The target is a DUF739 family protein from Dialister invisus.

Target sequence: MVNLKKLNQSIIQSGVKKEYIAKELGITSQALYNKLKGKVEFKVSEVYNISKILRLTQEDITSIFFTQNVEFKSTKKVR

Starting nanobody (VHH) sequence: EVQLVESGGGLVQAGGSLRLSCAASGFTSSIYVSYWYRQAPGKEREWVAAIGFFDLTVYADSVKGRFTISRDNSKNTVYLQMNSLKPEDTAVYYCNVIVDDDDDGNVQYWGQGTQVTVSS

Here is the predicted structure of the unmutated complex.
Amino acid sequence: MVNLKKLNQSIIQSGVKKEYIAKELGITSQALYNKLKGKVEFKVSEVYNISKILRLTQEDITSIFFTQNVEFKSTKKVR
Amino acid sequence: EVQLVESGGGLVQAGGSLRLSCAASGFTSSIYVSYWYRQAPGKEREWVAAIGFFDLTVYADSVKGRFTISRDNSKNTVYLQMNSLKPEDTAVYYCNVIVDDDDDGNVQYWGQGTQVTVSS
Repeated sequence: MVNLKKLNQSIIQSGVKKEYIAKELGITSQALYNKLKGKVEFKVSEVYNISKILRLTQEDITSIFFTQNVEFKSTKKVR
Repeated sequence: EVQLVESGGGLVQAGGSLRLSCAASGFTSSIYVSYWYRQAPGKEREWVAAIGFFDLTVYADSVKGRFTISRDNSKNTVYLQMNSLKPEDTAVYYCNVIVDDDDDGNVQYWGQGTQVTVSS
């Protein structure tokens, strides 16, 4: 599960505007808002790109995206 | 079709080493998260190691300092180097990959597993 509180704090501390983040992810601002509120799951590629945009450290990436024994929680399909 | 095949398991004496490989076919993304899990007989599957973006690596406390996860994206292969093996490391080891699919969001893939047996 993504630590949305820490992610939102990182965005604020970075000074990067959410509109810019949405543009760089190739999604609408509304879509980004829904993901930041936990209504929609981040894609793996979006996690990669937002980490790069925000210049997150490895510690930040771990604490935000690899919580609860570091399992990335993606469950829509198992193939 | 995406497939993951683990290899490199076997029988080894305590204190020994093994290197597991997880070869992936059918996908070309360099942006994915991969895990090694293990499951001993009669126990629940447990997480062992992860490799994520920018080659971020994270380990379960029980394997820190002994196991190293790595990958070679030119070969679509994830590795687990296991050193200083103990009998309690005996398990079937599974590779897991999480990647985006265009239509389905995040998708998980699992290998069939490779047996590791550590004798005392």

All structures and binding outcomes here are computed predictions, with no experimental measurements behind them.

Trial 1 makes the substitutions D55G, L56A and Q108E. In the binder's CDR2, Asp55 has no lasting contact, while Leu56 lies against target Gln58, Ile61, Thr62 and Phe66. In CDR3, Gln108 touches target Ser74 and Val78 and pairs backbone to backbone with Lys77 and Arg79. One would expect this variant to bind far more weakly than the starting design, which remains the current lead. No reliable binding arrangement emerges. Shortening Leu56 may remove important hydrophobic contact, but the three effects cannot be separated.

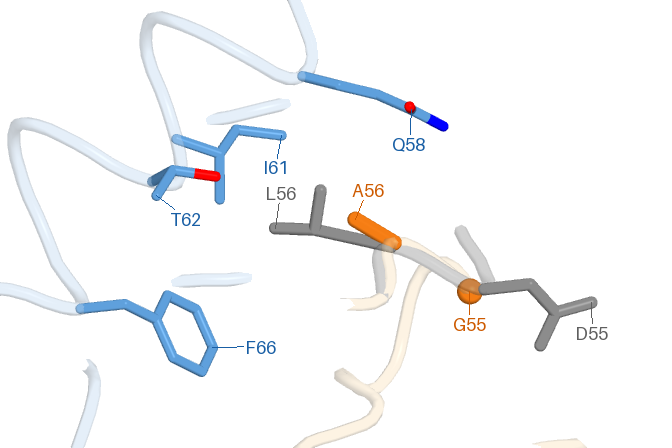
L56A and D55G overlaid on the earlier pose near target Gln58, Ile61, Thr62 and Phe66, with old side chains gray, new ones orange and target residues blue. In every panel, a dashed line is a polar contact in that particular model; some don't hold up in repeat predictions, and the text doesn't count them.

Trial 2 combines G52L with L56A and Q108E. Binder Gly52, in CDR2, only grazes target Phe66, and Leu56 and Gln108 have the contacts just described. The complex is predicted to be tighter, so this variant becomes the current lead and all three substitutions carry forward.

Binder Leu52 now rests on target Ile61, Thr62 and Phe66, and binder Ala56 keeps target Gln58 and Ile61. Binder Glu108 merely brushes target Glu71. The nanobody shifts, bringing its Trp47 and Ala50 onto target Phe66 in place of its Val33. Plausibly the new leucine takes over the hydrophobic patch that the old one covered, though this trial alone cannot assign credit.

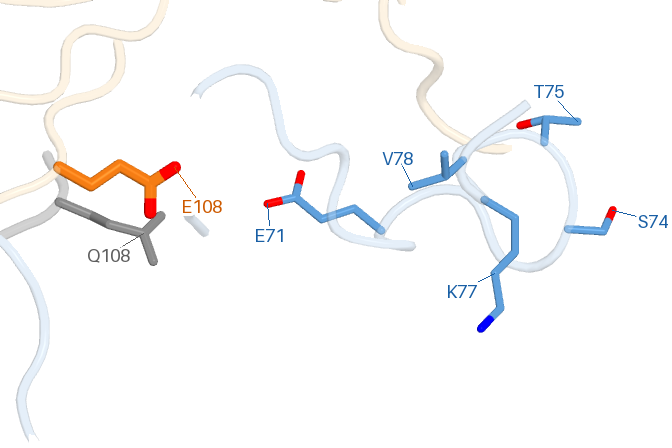
Q108E with target Glu71, Ser74, Thr75, Lys77 and Val78.

Trial 3 tries I31V, Y35R and A56R. In CDR1, Ile31 touches target Val44 and Tyr48, and Tyr35 touches target Phe66. Binder Ala56 sits against target Gln58 and Ile61. The affinity prediction is a decline from the current lead. In a shifted pose, the new Val31 keeps only target Tyr48, Arg56 keeps only target Gln58, and Arg35 skims target Val70, Glu71 and Phe72. Binder Leu52 also loses target Ile61, so reduced hydrophobic packing is a likely cause.

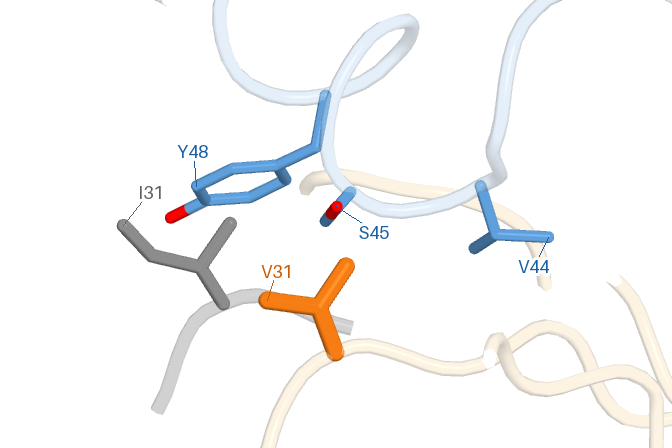
I31V with target Val44, Ser45 and Tyr48.

Trial 4 is D100G. Asp100, in CDR3, lies against target Lys43, Val44 and Ser45 and hydrogen bonds to both the backbone and side chain of that serine. The way I read the prediction, this is a loss for binding. Glycine retains a bond to target Ser45 through its own backbone, and new backbone bonds from binder Asp102 and Asn106 apparently do not compensate. The serine is near the start of a helix, where exposed backbone NH groups generally suit a carboxylate.

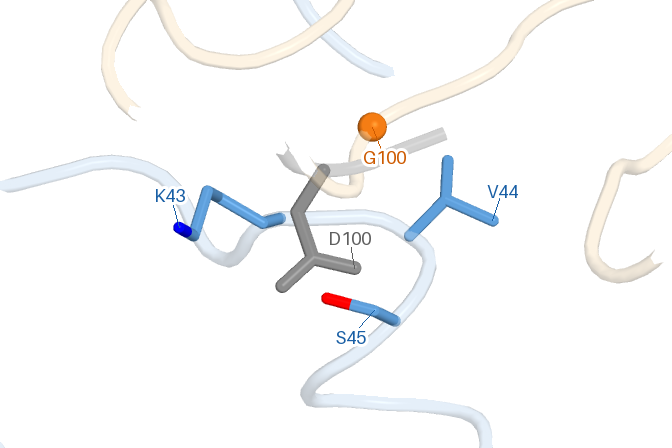
D100G with target Lys43, Val44 and Ser45.

Trial 5, A56P, changes the CDR2 alanine that touches target Gln58 and Ile61. Set against the current lead, its modelled binding is far inferior. Proline keeps both contacts, but binder Leu52 loses target Thr62, and binder Asp100 loses its bond to the target Ser45 backbone. Proline's rigid backbone may strain the loop, although the contacts hardly explain so large a drop.

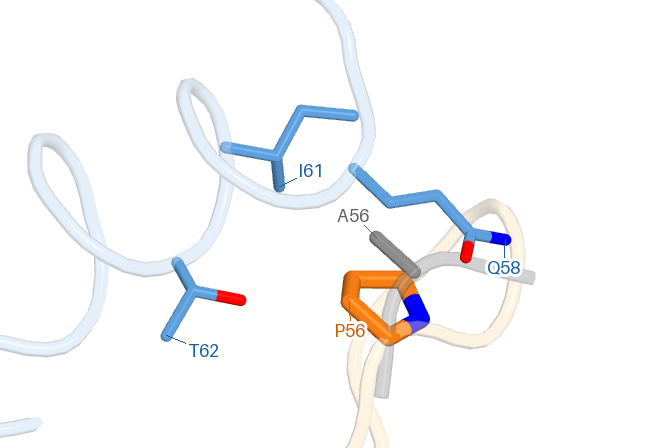
A56P with target Gln58, Ile61 and Thr62.

Trial 6 is L52G, at the binder leucine resting on target Ile61, Thr62 and Phe66. The resulting complex is predicted to be much looser than with the current lead, and the nanobody has no dependable placement. This reversal isolates one substitution from trial 2. With alanine at binder position 56, Leu52 matters greatly, presumably because neither small residue can cover the hydrophobic patch.

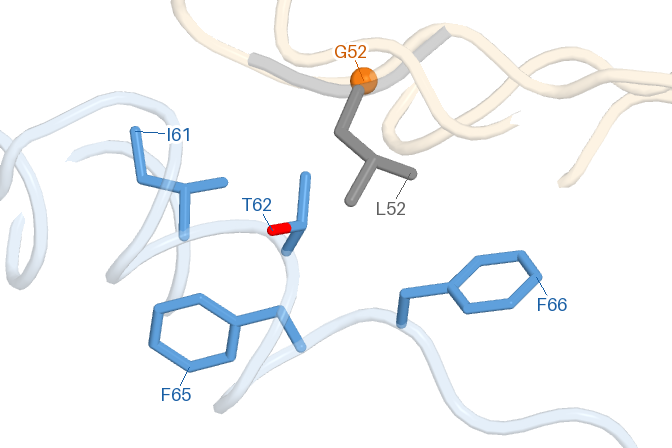
L52G overlaid on the earlier pose, with target Ile61, Thr62, Phe65 and Phe66.

Trial 7, D100L, replaces the CDR3 aspartate that hydrogen bonds to target Ser45. One would expect this variant to bind much more weakly than the current lead. Its position on the target is unresolved. Leucine branches much like aspartate, but its side chain cannot accept hydrogen bonds. It may fare worse than glycine because it also shields the target's polar groups from water.

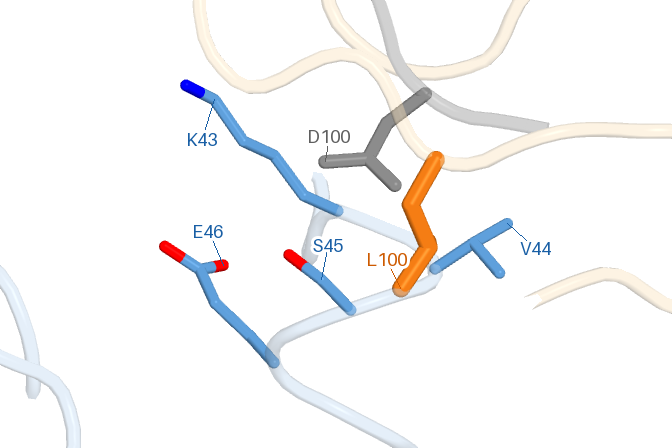
D100L overlaid on the earlier pose, with target Lys43, Val44, Ser45 and Glu46.

Trial 8 is Y32L, at a CDR1 tyrosine in faint contact with target Val44. The modelled complex holds together less tightly than the current lead's. Leucine gains packing against target Val44 and Tyr48, but binder Asp100 loses its bond to the target Ser45 backbone. The added hydrophobic contact may come at the expense of the polar geometry next door.

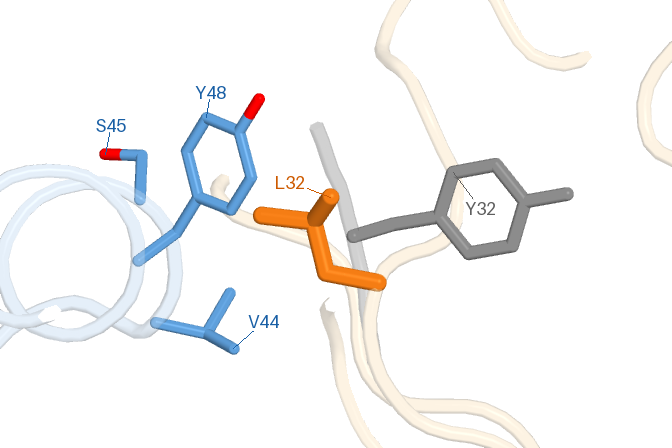
Y32L with target Val44, Ser45 and Tyr48.

Trial 9 brings together L52M, A56K and N106I. Between them, binder Leu52 and Ala56 cover target Gln58, Ile61, Thr62 and Phe66. Asn106, in CDR3, touches target Lys43 and hydrogen bonds to target Glu41 and the backbone of Phe42 and Val44. Predicted affinity shows a steep decline, with no trustworthy pose to inspect. Isoleucine cannot reproduce asparagine's side-chain bonds, but either CDR2 substitution could also contribute.

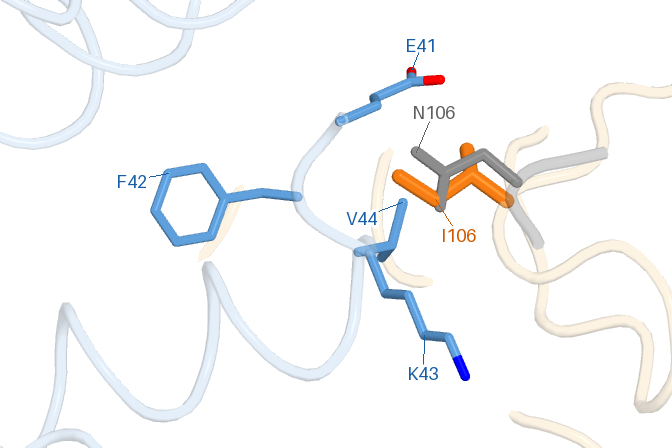
N106I overlaid on the earlier pose, with target Glu41, Phe42, Lys43 and Val44.

Trial 10 makes L52E, T57I and E108Y. Binder Leu52 covers target Ile61, Thr62 and Phe66, whereas binder Thr57 and Glu108 just graze target Thr62 and Glu71, respectively. As I see it, the computed result is a loss for binding. The new Glu52 keeps only target Phe66, and Ile57 has no persistent contact. Binder Tyr108 gains a bond to the target Phe72 backbone and touches target Ser74. Putting a charge on the hydrophobic patch probably outweighs those gains.

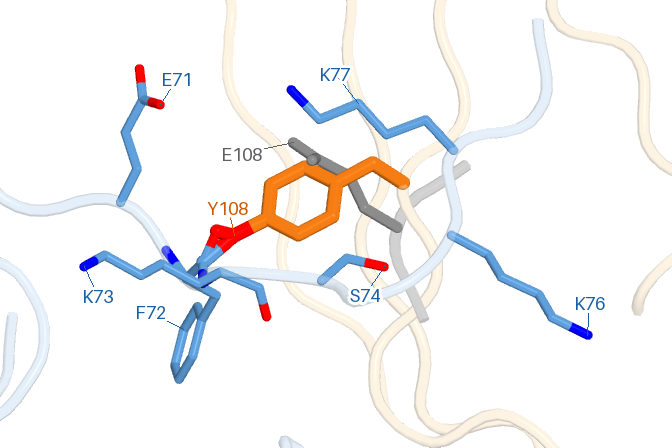
E108Y with target Glu71, Phe72, Lys73, Ser74, Lys76 and Lys77.

Trial 11 combines A56P, V58N and D100L. Binder Ala56 touches target Gln58 and Ile61, Val58 in CDR2 touches target Thr62 and Phe66, and binder Asp100 bonds to target Ser45. Against the current lead, predicted binding is far inferior, and no convincing pose appears. A56P and D100L are each very costly alone, so this says little about V58N.

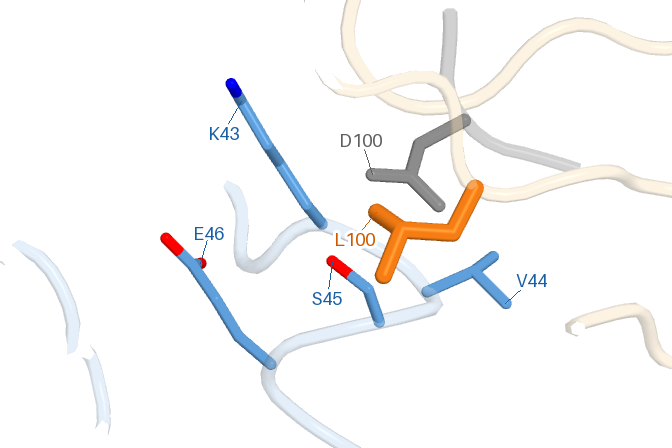
D100L overlaid on the earlier pose beside target Lys43, Val44, Ser45 and Glu46.

Trial 12 is F53M. Phe53, in CDR2, lies against Val44, Val47 and Tyr48 on a target helix. The complex is predicted to be about as tight as before, and the current lead stays. Methionine keeps target Val47 and Tyr48 and trades Val44 for Ile61, while the binder's framework Tyr37 gains a hydrogen bond to target Glu71. A long, flexible hydrophobic side chain seems able to stand in for the ring.

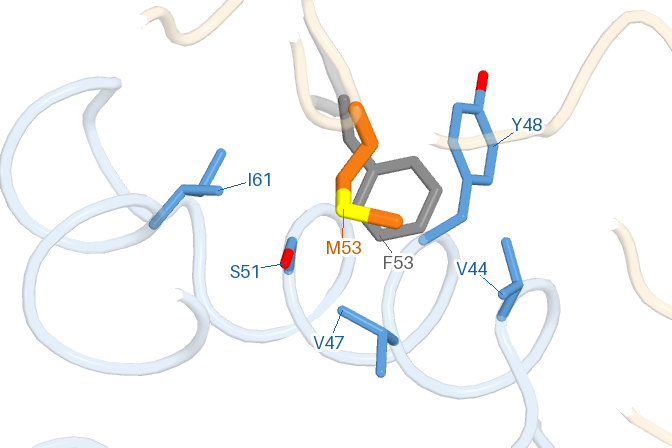
F53M with target Val44, Val47, Tyr48, Ser51 and Ile61.

Trial 13 tries L52S, F53I and V99L. Binder Leu52 and Phe53 cover the hydrophobic surface running from target Phe66 to Tyr48, and Val99 in CDR3 lightly touches target Val44. One would expect far weaker binding than with the current lead. There is no credible pose from which to read contacts. A small polar serine plausibly leaves the same gap as L52G, though the other substitutions may add to the cost.

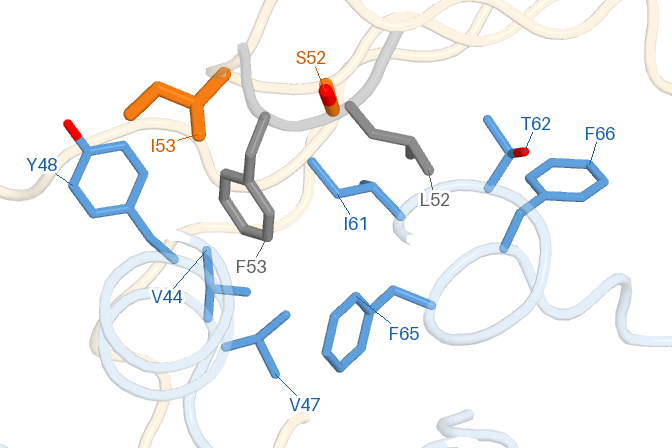
F53I and L52S overlaid on the earlier pose, with target Val44, Val47, Tyr48, Ile61, Thr62, Phe65 and Phe66.

Trial 14 makes D55Y, T57S and D102Y, at binder residues that only brush target Gln58, Thr62 and Lys43, respectively. This complex is predicted to bind less tightly than the current lead's. The two CDR2 positions remain marginal, and the backbone of binder Tyr102 bonds to target Lys43. The cost may be indirect: binder Phe54 loses target Lys52, binder Val58 loses target Thr62, and binder Asp100 loses its bond to the target Ser45 backbone.

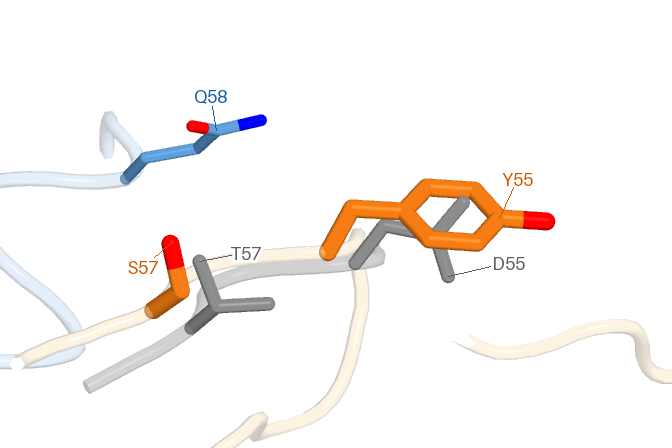
D55Y and T57S with target Gln58.

Trial 15 combines Y35K, F53Y and I98V. Binder Tyr35 touches target Phe66, binder Phe53 rests on target Val44, Val47 and Tyr48, and Ile98 in CDR3 skims target Val44. The affinity prediction is a decline from the current lead. The new Lys35 keeps target Phe66 and forms a salt bridge with target Glu71, Tyr53 meets target Val47, Tyr48 and Ile61, and Val98 stays peripheral. However, binder Leu52 loses target Thr62, and binder Asp100 again loses its bond to the target backbone. These losses may outweigh the salt bridge, but no single substitution can be blamed.

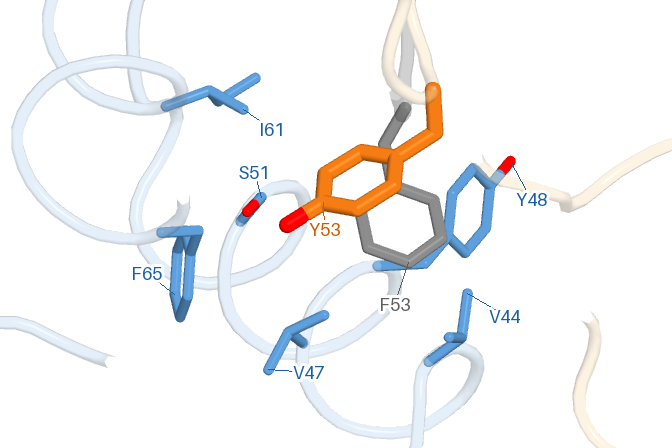
F53Y with target Val44, Val47, Tyr48, Ser51, Ile61 and Phe65.

Trial 16, F53S, changes only the binder ring that lies on target Val44, Val47 and Tyr48. I read this prediction as a large loss for binding. Serine reaches just target Tyr48, and binder Asp100 loses its bond to the target Ser45 backbone. Taken with the tolerated methionine, this suggests that the position needs hydrophobic bulk.

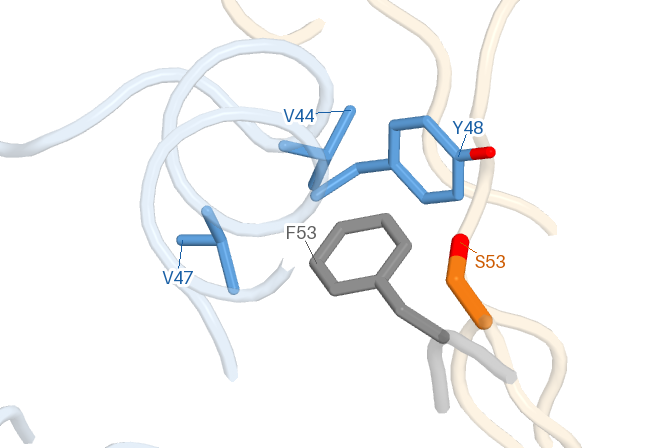
F53S with target Val44, Val47 and Tyr48.

Trial 17 makes Y35V, D100M and N106Y. Binder Tyr35 touches target Phe66, while binder Asp100 and Asn106 hydrogen bond along the target stretch from Glu41 to Ser45. Set beside the current lead, its computed binding is far inferior, with no well-defined placement. Replacing both short polar CDR3 side chains with larger ones probably dismantles that network, although the share due to Y35V is unknown.

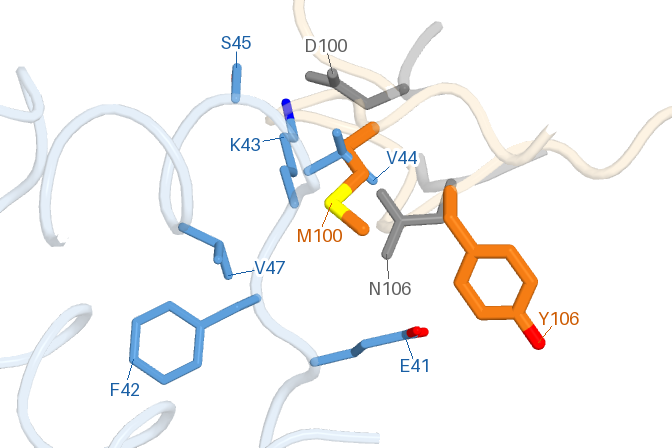
N106Y and D100M overlaid on the earlier pose, with target Glu41, Phe42, Lys43, Val44, Ser45 and Val47.

Trial 18 is D55G, at the CDR2 aspartate that grazes target Gln58. The resulting complex is predicted to be tighter, and the variant becomes the current lead.

Glycine makes no lasting contact itself, but the nanobody shifts. Binder Ile31 gains target Ser45, binder Val33 regains target Phe66, and binder Tyr35 again bonds to the target Val70 backbone. In exchange, binder Trp47 and Ala50 leave target Phe66, and binder Leu52 leaves target Ile61. Glycine's backbone freedom may let the CDR2 turn relax and the whole binder settle differently.

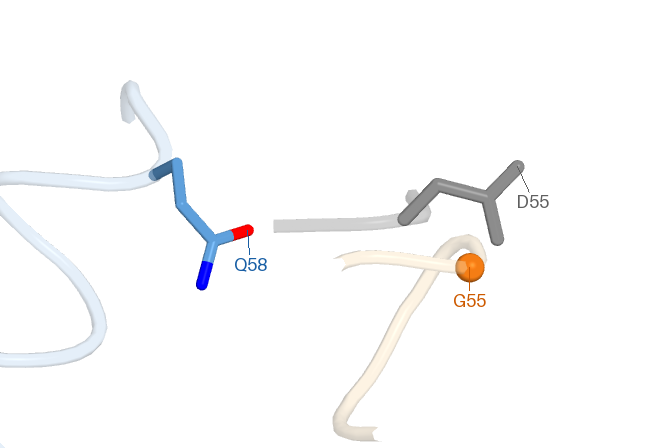
D55G with target Gln58.

Trial 19 tries I98F, D104E and N106Q in CDR3. In the current lead, binder Ile98 touches target Phe72 and Lys76, and binder Asp104 forms salt bridges with target Lys77 and Arg79. Binder Asn106 bonds to target Ser74 and to the target backbone at Phe42, Val44 and Lys77. One would expect this variant to bind far more weakly, and its pose is too uncertain to interpret. Each substitution keeps the general chemistry while adding size, which suggests that at least one of these sites has little room to spare.

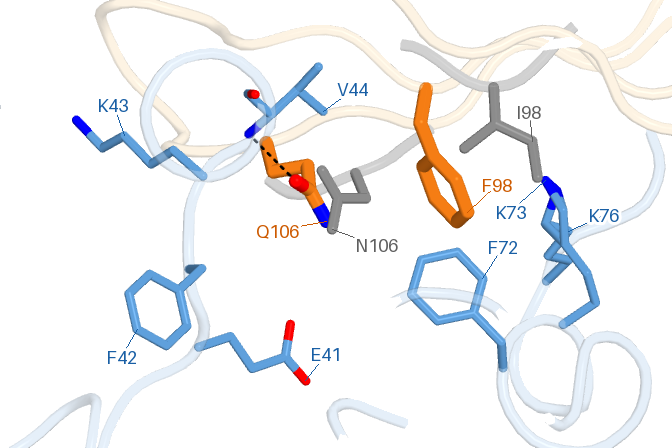
N106Q and I98F with target Glu41, Phe42, Lys43, Val44, Phe72, Lys73 and Lys76.

The best design overall comes from trial 18 and carries G52L, D55G, L56A and Q108E. It is predicted to bind far better than the starting design, with a confidently modelled interface. It differs from the trial 1 variant only by Leu52, showing how strongly a set of substitutions can depend on one neighbor.

Final sequence: EVQLVESGGGLVQAGGSLRLSCAASGFTSSIYVSYWYRQAPGKEREWVAAILFFGATVYADSVKGRFTISRDNSKNTVYLQMNSLKPEDTAVYYCNVIVDDDDDGNVEYWGQGTQVTVSS

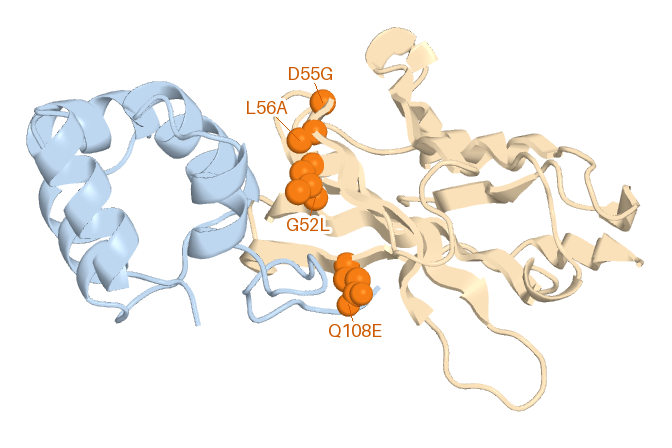
The whole final complex, with the target pale blue, the binder pale orange and side chains that differ from the start as orange spheres.

The predictions favor a binder that lays a hydrophobic CDR2 across the target's helices and adjoining loop. They prefer leucine at binder position 52, which ends up against target Phe66 and Val70. Binder position 53 suits phenylalanine or methionine against target Val47 and Tyr48. Beside these, they favor glycine at binder position 55 and accommodate alanine at 56, provided Leu52 is present.

In CDR3 they favor short polar side chains, most clearly Asp100 bonding to target Ser45. Binder Asn106 against the target backbone and binder Asp104 against target Lys77 and Arg79 also look worth keeping, although both are changed only in combinations. The same caution applies to binder Tyr35, which bonds to the backbone of target Val70 and Phe72. Binder Phe54 covers target Tyr48, Ser51, Lys52 and Ile61 but is never varied.

On the binder, the predictions argue against glycine at position 52 (and probably polar or charged residues there), serine at 53, proline at 56, leucine at 32, and glycine or a hydrophobic residue at 100. They also discourage gaining a new contact at the cost of the CDR2 packing or the hydrogen bonds to target Ser45.